# Designing a helical minibinder against a SUKH-4 family immunity protein

This site on a SUKH-4 family immunity protein from Streptomyces mixes exposed hydrophobic side chains with many carboxylates. A binder has to cover the nonpolar surfaces without stranding the neighboring charges away from water or a partner. Nothing here was measured: the structures and outcomes all come from a prediction model.

Target sequence: MQNLGGGGAPTFSLVRLMGAPGSPNSAIPRSLEVPVGSVGEVYRASERLECVVIEDHGEFLKFGSTGMFGSILLDPRSGQVMESGRDLTSVSLVNTSLQCFISCVRRFIGCFPFYSRDSDSDEWESVAQKIEELVCRLDPEAYHEDSFWFEVRWSVATGDFATEDLTS

Starting binder, 82 residues: MNKEYLKYIRKKFDKFKDNFYQFAKENKNEDIKEELKDIEEELDELEEKIDEALDSDDDFMDLADSLRLLFKKFQEIVEKLQ

Structure prediction before any mutation:
């Protein structure tokens, strides 16, 4: 049930999410292949695809969640991966494509266990810089102030992925 | 470098605070009222500590720990309602 903090090293894999049967329009994909599992508070795959409407922005396909209230969405018009907050009134870019999102998640999971056992803030920053570099290389438009991967980079920099600190 | 971390923690705190108050306004459940009040008091205390640290350039690590713990407390409440 828990995050990357499990016993063994996490492995990256994909799952095919199915949409609701009987969709009125076949122009929207009926399934998507997305990363499986939970990556801390960063990303959690949905159980199935949902069509959501974001006010003034149109229809999106939700395939995951972030944090307690955030949604991870595919824009079927552009192919971009977006996030939206709890009120579903705005969207912001996560990655320029689903393939870029998959690549970034794969590489991010590949950084596990992120920190050594006795890590300090210098080591946290070093790992955070590696995350920043990989995102900037794989998908340069995805990394900017207050973006999804910017928040991930800073979450790493502040020690949020120390697995022993997350349990009581 | 520490001040950059404190500024990020301030931003993360503000986002958490906004989400908390919106949740509390939307969820007037008597069963969790005391727990939400406890979180609100901890929010107020943590906000003062963050502001003091920004003025004094105090170390960020204890504040990051406090914010993580507060986030987890709130998450547990949200999960009770699902």
């Amino acid at each position: 049930m828990q995050n990357l903090g499990g016993g063994g090293a996490p492995t990256f894999s994909l799952v095919r999410l199915m949409g609701a049967p009987g969709s009125p329009n076949s122009a929207i994909p009926r399934s998507l292949e997305v990363p499986v599992g939970s990556v801390g508070e960063v990303y959690r795959a949905s159980e199935r695809l949902e069509c959501v409407v974001i006010e003034d922005h149109g229809e999106f396909l939700k395939f995951g969640s972030t944090g307690m209230f955030g949604s991870i969405l595919l824009d079927p018009r552009s192919g971009q991966v977006m996030e939206s907050g709890r009120d579903l009134t705005s969207v912001s870019l996560v990655n320029t494509s689903l393939q870029c999102f998959i690549s970034c998640v794969r590489r991010f999971i590949g950084c596990f266990p992120f920190y050594s056992r006795d890590s300090d803030s210098d080591e946290w920053e070093s790992v955070a810089q590696k995350i920043e570099e990989l995102v900037c290389r794989l998908d340069p438009e995805a990394y900017h102030e207050d973006s999804f991967w910017f928040e991930v980079r800073w979450s790493v920099a502040t020690g949020d992925f120390a697995t022993e600190d997350l349990t009581s | 470098m520490n001040k950059e971390y404190l500024k990020y923690i301030r931003k993360k705190f503000d986002k958490f605070k906004d989400n908390f108050y919106q949740f509390a306004k939307e969820n007037k459940n008597e069963d969790i009222k005391e727990e939400l009040k406890d979180i609100e008091e901890e929010l107020d205390e943590l906000e003062e500590k963050i502001d003091e640290a920004l003025d004094s350039d105090d170390d960020f690590m204890d504040l990051a720990d406090s914010l993580r713990l507060l986030f987890k407390k709130f998450q547990e409440i949200v999960e009770k309602l699902q």

Binder helices 1 and 3 form the interface. Between them they meet a helical patch containing target W124, W154 and T158, and loops bearing target M68, F69 and R86. Nearby lie the target's acidic E41, E125, E145, D146, E151 and D160.

Each variant changes the binder and is compared with the parent, the best design up to that point, initially the starting sequence.

## F71->M and K72->L

With F71->M and K72->L, predicted affinity falls. The ring of binder F71 rests against target E41 and M68, whereas methionine only grazes M68, and binder Q75 loses its hydrogen bond to E41. Position 72 makes no lasting contact as either residue, although that does not rule out a cost from leucine.

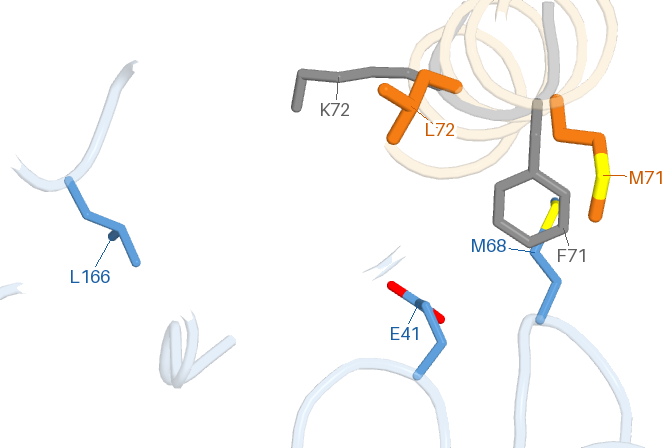
F71->M and K72->L near target E41, M68 and L166, with old side chains in gray, new ones in orange and target residues in blue. Throughout, dashed lines are the polar contacts of just the one model drawn; a bond that most other predictions lack is treated as absent in the text.

## K11->R and V78->F

Combining K11->R with V78->F is predicted to be neutral, so the parent stays. Binder K11 forms salt bridges with target E145 and D146; arginine pairs with D146 and E151 instead, keeping a positive charge among the acids. Phenylalanine at 78 meets the same target M68 and F69 as valine, with no evident reward for its bulk.

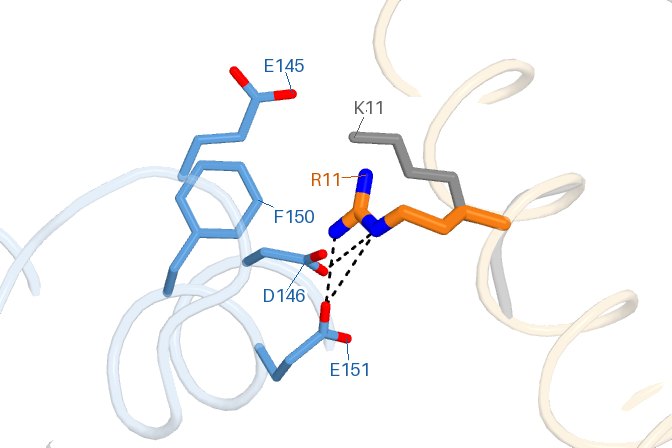
K11->R beside target E145, D146, F150 and E151.

## Y5->I and K12->L

Y5->I with K12->L gives a large predicted loss. Binder Y5 lies against target W154 and hydrogen-bonds to E125, but isoleucine has no hydroxyl and only brushes the surface. Leucine at 12 gives up the salt bridge to target D160, and binder Y8 loses its hydrogen bond to target E151. These nonpolar replacements remove polar interactions without supplying close packing, which probably explains the cost.

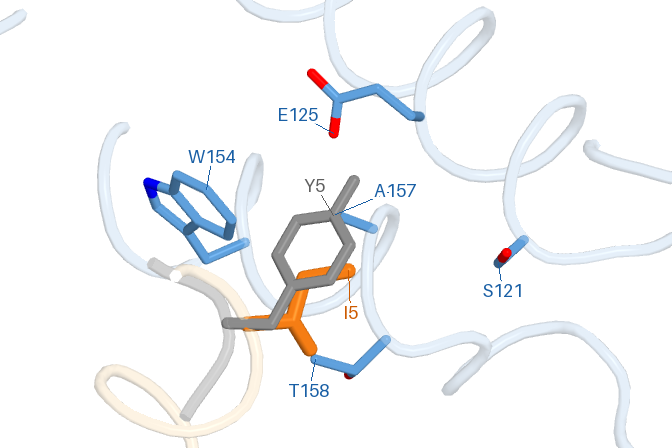
Y5->I near target E125, W154, A157 and T158.

## M1->I and A64->V

The variant carrying M1->I and A64->V is inferior by the score. Position 1 stays clear of the target. Valine at 64 makes firmer contact with target T158 than alanine does, but binder F60 loses contact with both T158 and W124. The branched side chain may displace its neighbor rather than fill an empty space.

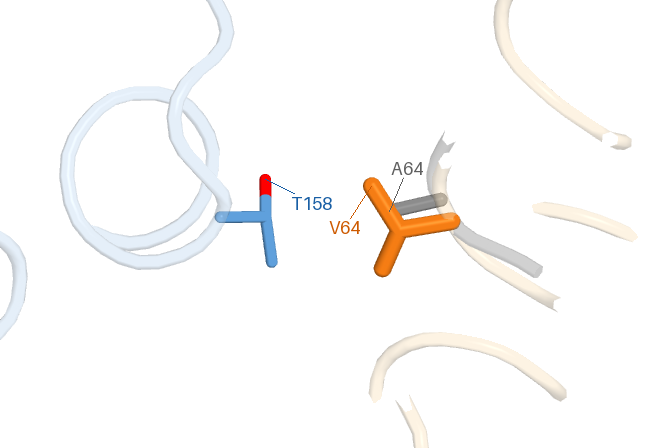
A64->V beside target T158.

## Y8->N and A64->V

Pairing Y8->N with A64->V leaves predicted affinity about the same. Asparagine keeps contact with target W154 but lacks the tyrosine's hydrogen bond to E151 and its contact with T158, suggesting that these are dispensable here. Binder F60 again leaves target W124 and T158, so that shift alone cannot account for the previous loss. The starting design remains the parent.

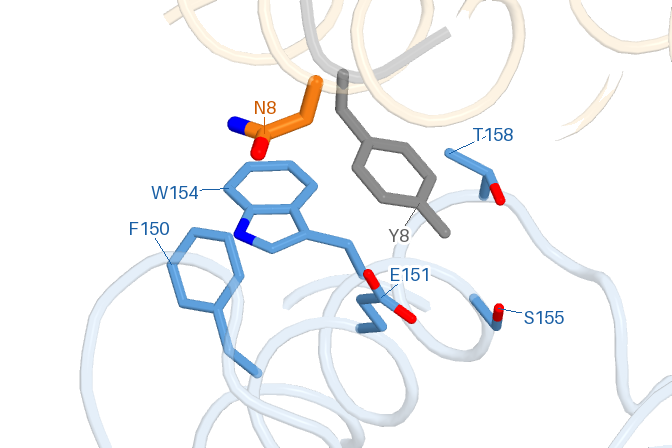
Y8->N near target E151, W154, S155 and T158.

## Y5->G and F71->I

Together, Y5->G and F71->I are predicted to weaken binding. Glycine loses the hydrogen bond to target E125 and most of the contact with W154, and it generally destabilizes helices. Isoleucine at 71 no longer reaches target E41 or M68, while binder F60 slips off target S121 and W124. With a ring gone from each end of the interface, the cost cannot be assigned to either.

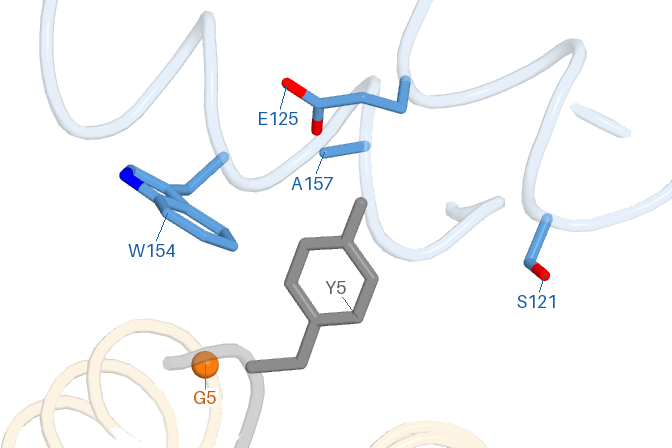
Y5->G near target S121, E125, W154 and A157.

## Y8->F and F23->Y

Predicted affinity rises with Y8->F and F23->Y, and this variant becomes the parent. Without its hydroxyl, the ring at 8 gives up the hydrogen bond to target E151 and sits against E151, W154 and S155. Tyrosine at 23 keeps the contact with target F69 and extends to R86. Binder M1 also settles against target W154. A closer fit of the rings is a plausible cause, though neither change is tested alone.

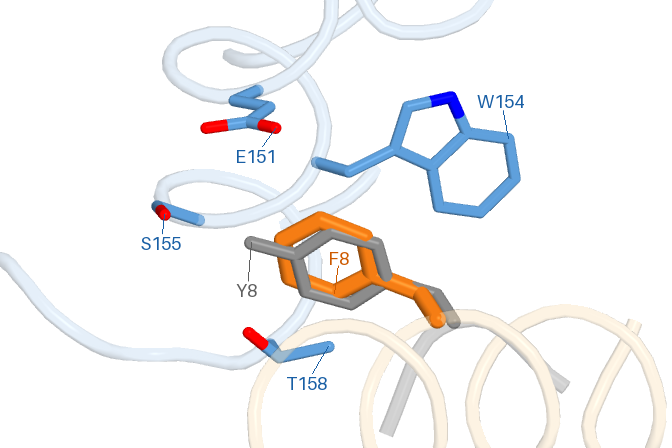
Y8->F among target E151, W154, S155 and T158.

## F8->E and K11->R

F8->E plus K11->R is predicted to be deleterious. Glutamate touches target F150 and W154 but loses the ring's contacts with E151 and S155, and it brings negative charge to an acidic area. Arginine at 11 retains the salt bridge to target D146 but not E145. Since K11->R appeared earlier in a neutral variant, the glutamate is the likelier cause.

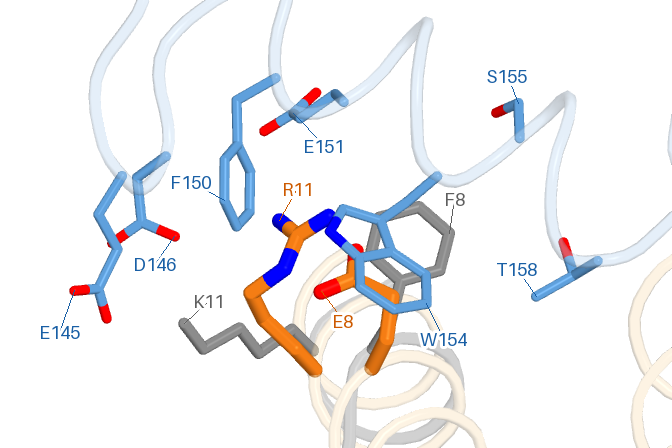
F8->E and K11->R near target E145, D146, F150, E151 and W154.

## N19->D and F71->M

N19->D with F71->M produces no clear predicted gain or loss, and neither is kept. Aspartate touches target F69 just as asparagine does. Methionine at 71 again makes only glancing contact with target M68, and the hydrogen bond from binder Q75 to target E41 again disappears. Those losses are evidently tolerated in this combination; the contacts do not show why.

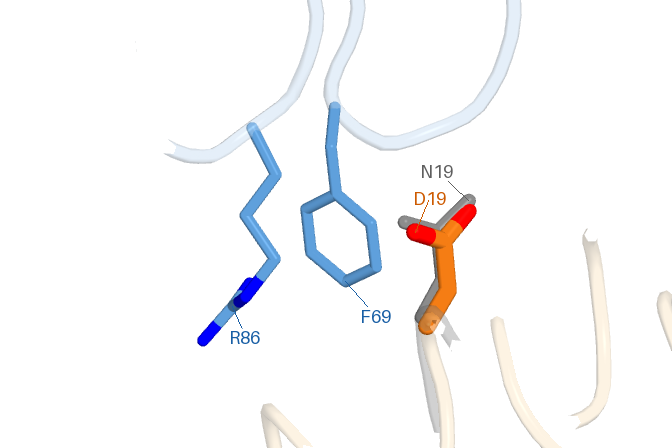
N19->D near target F69 and R86.

## E4->R and F60->I

Predicted affinity falls sharply with E4->R and F60->I. Position 4 touches target W154 with either charge. Binder F60, however, spans target S121, W124 and T158, and the shorter, branched isoleucine holds none of them. Vacating this patch is the more obvious explanation, although the arginine may contribute.

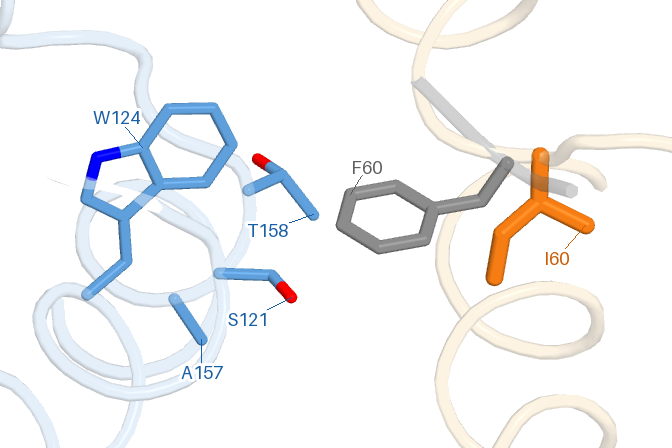
F60->I near target S121, W124, A157 and T158.

## K11->E and Q22->E

Introducing K11->E and Q22->E brings a predicted loss. The charge reversal at 11 replaces salt bridges to target E145 and D146 with a close approach of like charges, which should repel. Glutamate at 22 could in principle pair with target R86, but instead it loses the contact that glutamine makes there.

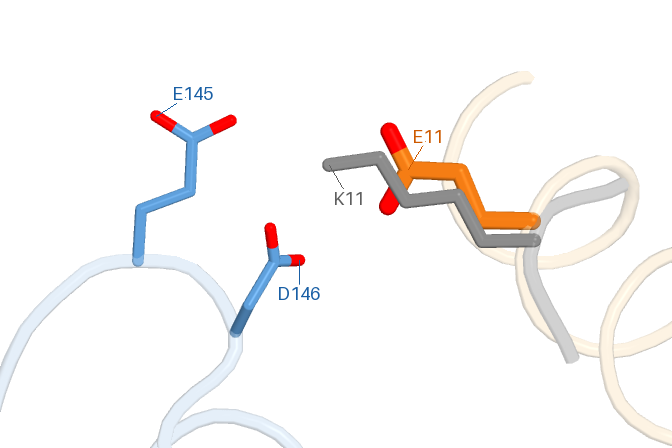
K11->E facing target E145 and D146.

## M61->A and R68->F

M61->A and R68->F make the design far inferior by the score. Alanine at 61 still touches target W124. Binder R68 forms a salt bridge with target D160 and a hydrogen bond to the backbone of T158; phenylalanine lies against D160 but can form neither. Leaving those acceptors without their donor probably costs much, and a new salt bridge from binder K72 to target E41 does not make up the loss.

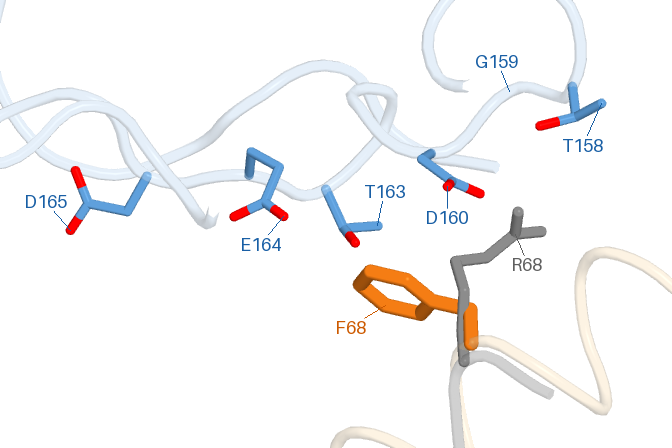
R68->F near target T158, G159 and D160.

## M61->G and F74->Y

The changes M61->G and F74->Y are predicted to weaken binding greatly. Glycine loses methionine's contact with target W124 and may loosen binder helix 3. Tyrosine at 74 keeps the contacts with target M68 and F69, but its hydroxyl finds no hydrogen bond on the target and may be unwelcome in that nonpolar setting. Either change could be responsible.

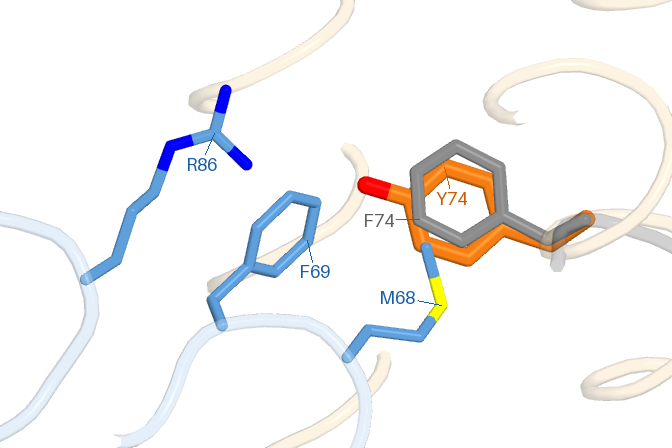
F74->Y beside target M68, F69 and R86.

## F8->W and K12->R

For F8->W with K12->R, the prediction is lower affinity. Tryptophan contacts target W154 and T158 but leaves E151 and S155, and binder M1 comes away from W154. Arginine at 12 preserves the salt bridge to target D160, which points to the larger ring as the probable misfit.

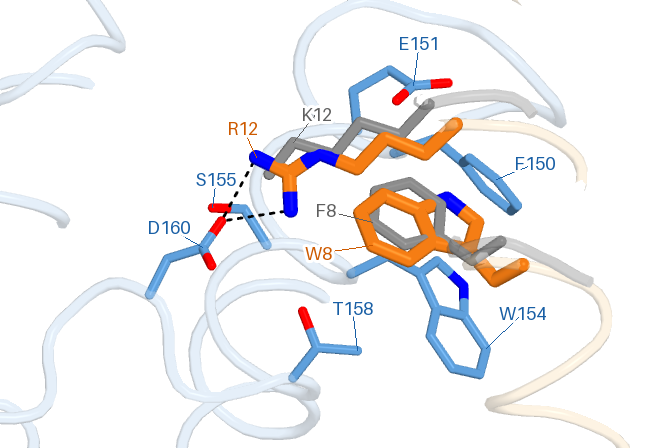
F8->W and K12->R near target E151, W154, S155, T158 and D160.

## M1->S and Q22->M

By the score, M1->S with Q22->M is about level with the parent, which is retained. Serine drops the contact between the binder's first residue and target W154. Methionine at 22 keeps glutamine's contact with target R86 and adds D87. These peripheral contacts may matter little, or their effects may cancel.

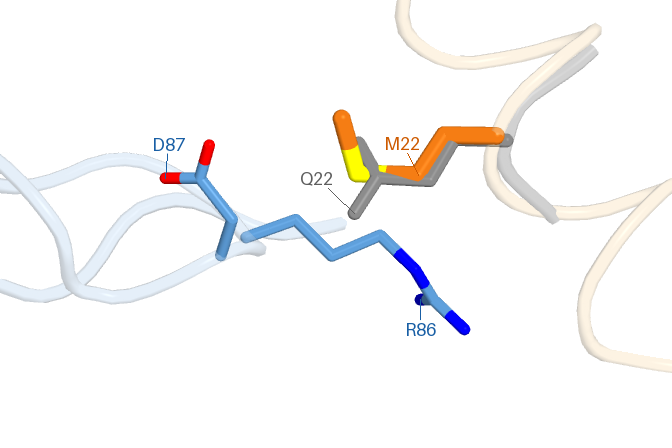
Q22->M beside target R86 and D87.

## E4->P and F71->Y

E4->P and F71->Y are predicted to be beneficial, and both are carried into the new parent. Tyrosine at 71 keeps the ring against target E41 and M68 while adding hydrogen bonds to E41 and the M68 backbone, the most visible reason for a gain. Proline maintains contact with target W154, can be accommodated near the start of a helix, and removes a negative charge near an acidic surface, so it may also help. Binder I9 now reaches target T158.

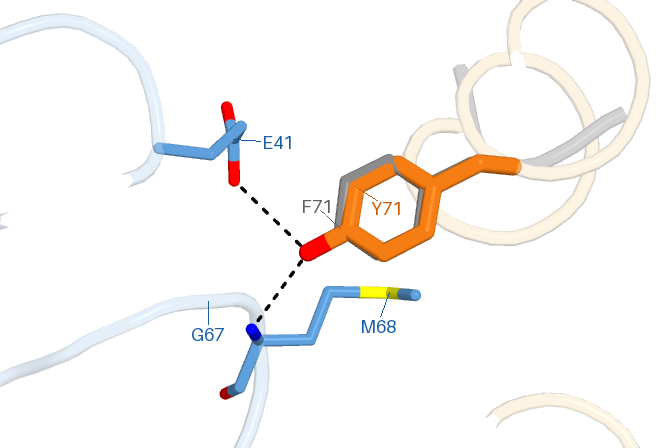
F71->Y beside target E41, G67 and M68.

## Y23->D and E26->Q

With Y23->D and E26->Q, predicted affinity holds roughly steady, and the parent is unchanged. Aspartate at 23 gives up the ring's contact with target F69 but takes over the salt bridge to R86 from binder E26. Binder Q22 and the backbone of N19 also gain hydrogen bonds to target R86. This polar arrangement seems to compensate for the lost packing.

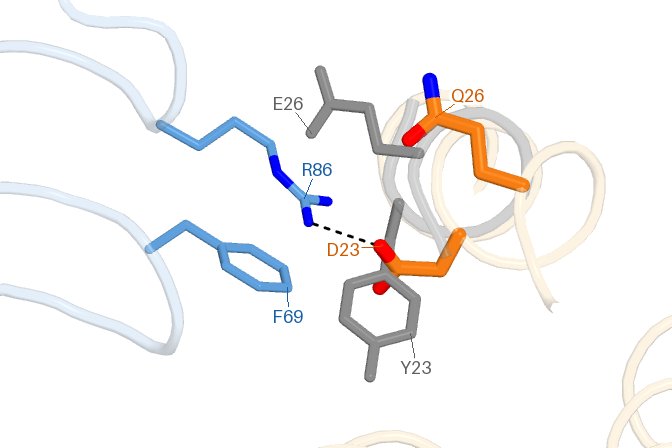
Y23->D and E26->Q near target F69 and R86.

## K33->E and I77->V

The pair K33->E and I77->V is neutral in the prediction and is not adopted. Position 33 in binder helix 2 and position 77 in helix 3 make no persistent target contact before or after, consistent with the lack of effect.

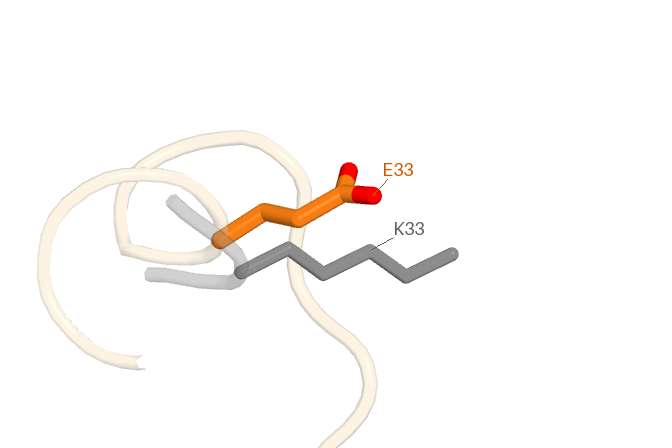
K33->E, with no target residue close enough to be drawn.

## The resulting design

The best design carries E4->P, Y8->F, F23->Y and F71->Y. It is superior to the start by the score, and its interface is predicted with confidence.

Final sequence: MNKPYLKFIRKKFDKFKDNFYQYAKENKNEDIKEELKDIEEELDELEEKIDEALDSDDDFMDLADSLRLLYKKFQEIVEKLQ

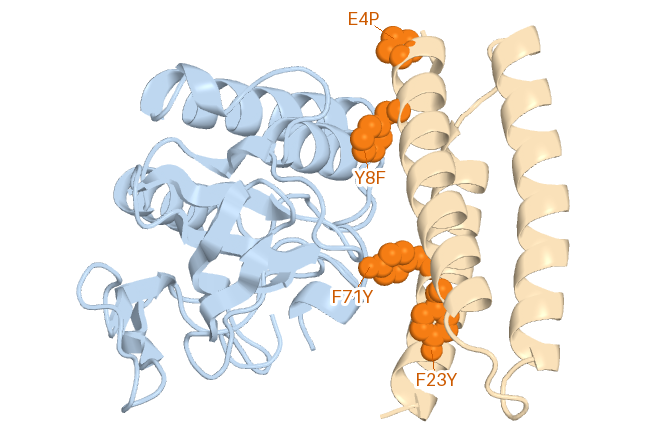
The final complex, with the target in pale blue, the binder in pale orange and side chains that differ from the start as orange spheres.

## What this target wants from a binder

Because the changes come in pairs, preferences at single positions are inferences. On the helical patch, the predictions favor binder Y5 against target W154 with a hydrogen bond to E125, F8 alongside W154, and F60 and M61 against target W124. Phenylalanine is the best-supported choice at 8, although a variant with asparagine is tolerated. At the loops, they favor binder F74 against target M68 and F69, and Y71, whose hydroxyl has partners in target E41 and the M68 backbone.

The predictions also favor positive side chains at binder 11, facing target E145 and D146, and at 12 and 68, facing D160. Arginine suits 68 because it reaches the target T158 backbone as well. The surroundings of target R86 are more accommodating, accepting either binder Y23 with E26 or D23 with Q26.

They disfavor acids at binder 8 and 11, tryptophan at 8, smaller side chains at 5, 60 and 61, and nonpolar replacements for K12 and R68. Extra bulk at 64 or 78 brings no predicted gain. Overall, the model favors keeping the salt bridges and refining rings already in place, with hydroxyls where the target offers a suitable partner.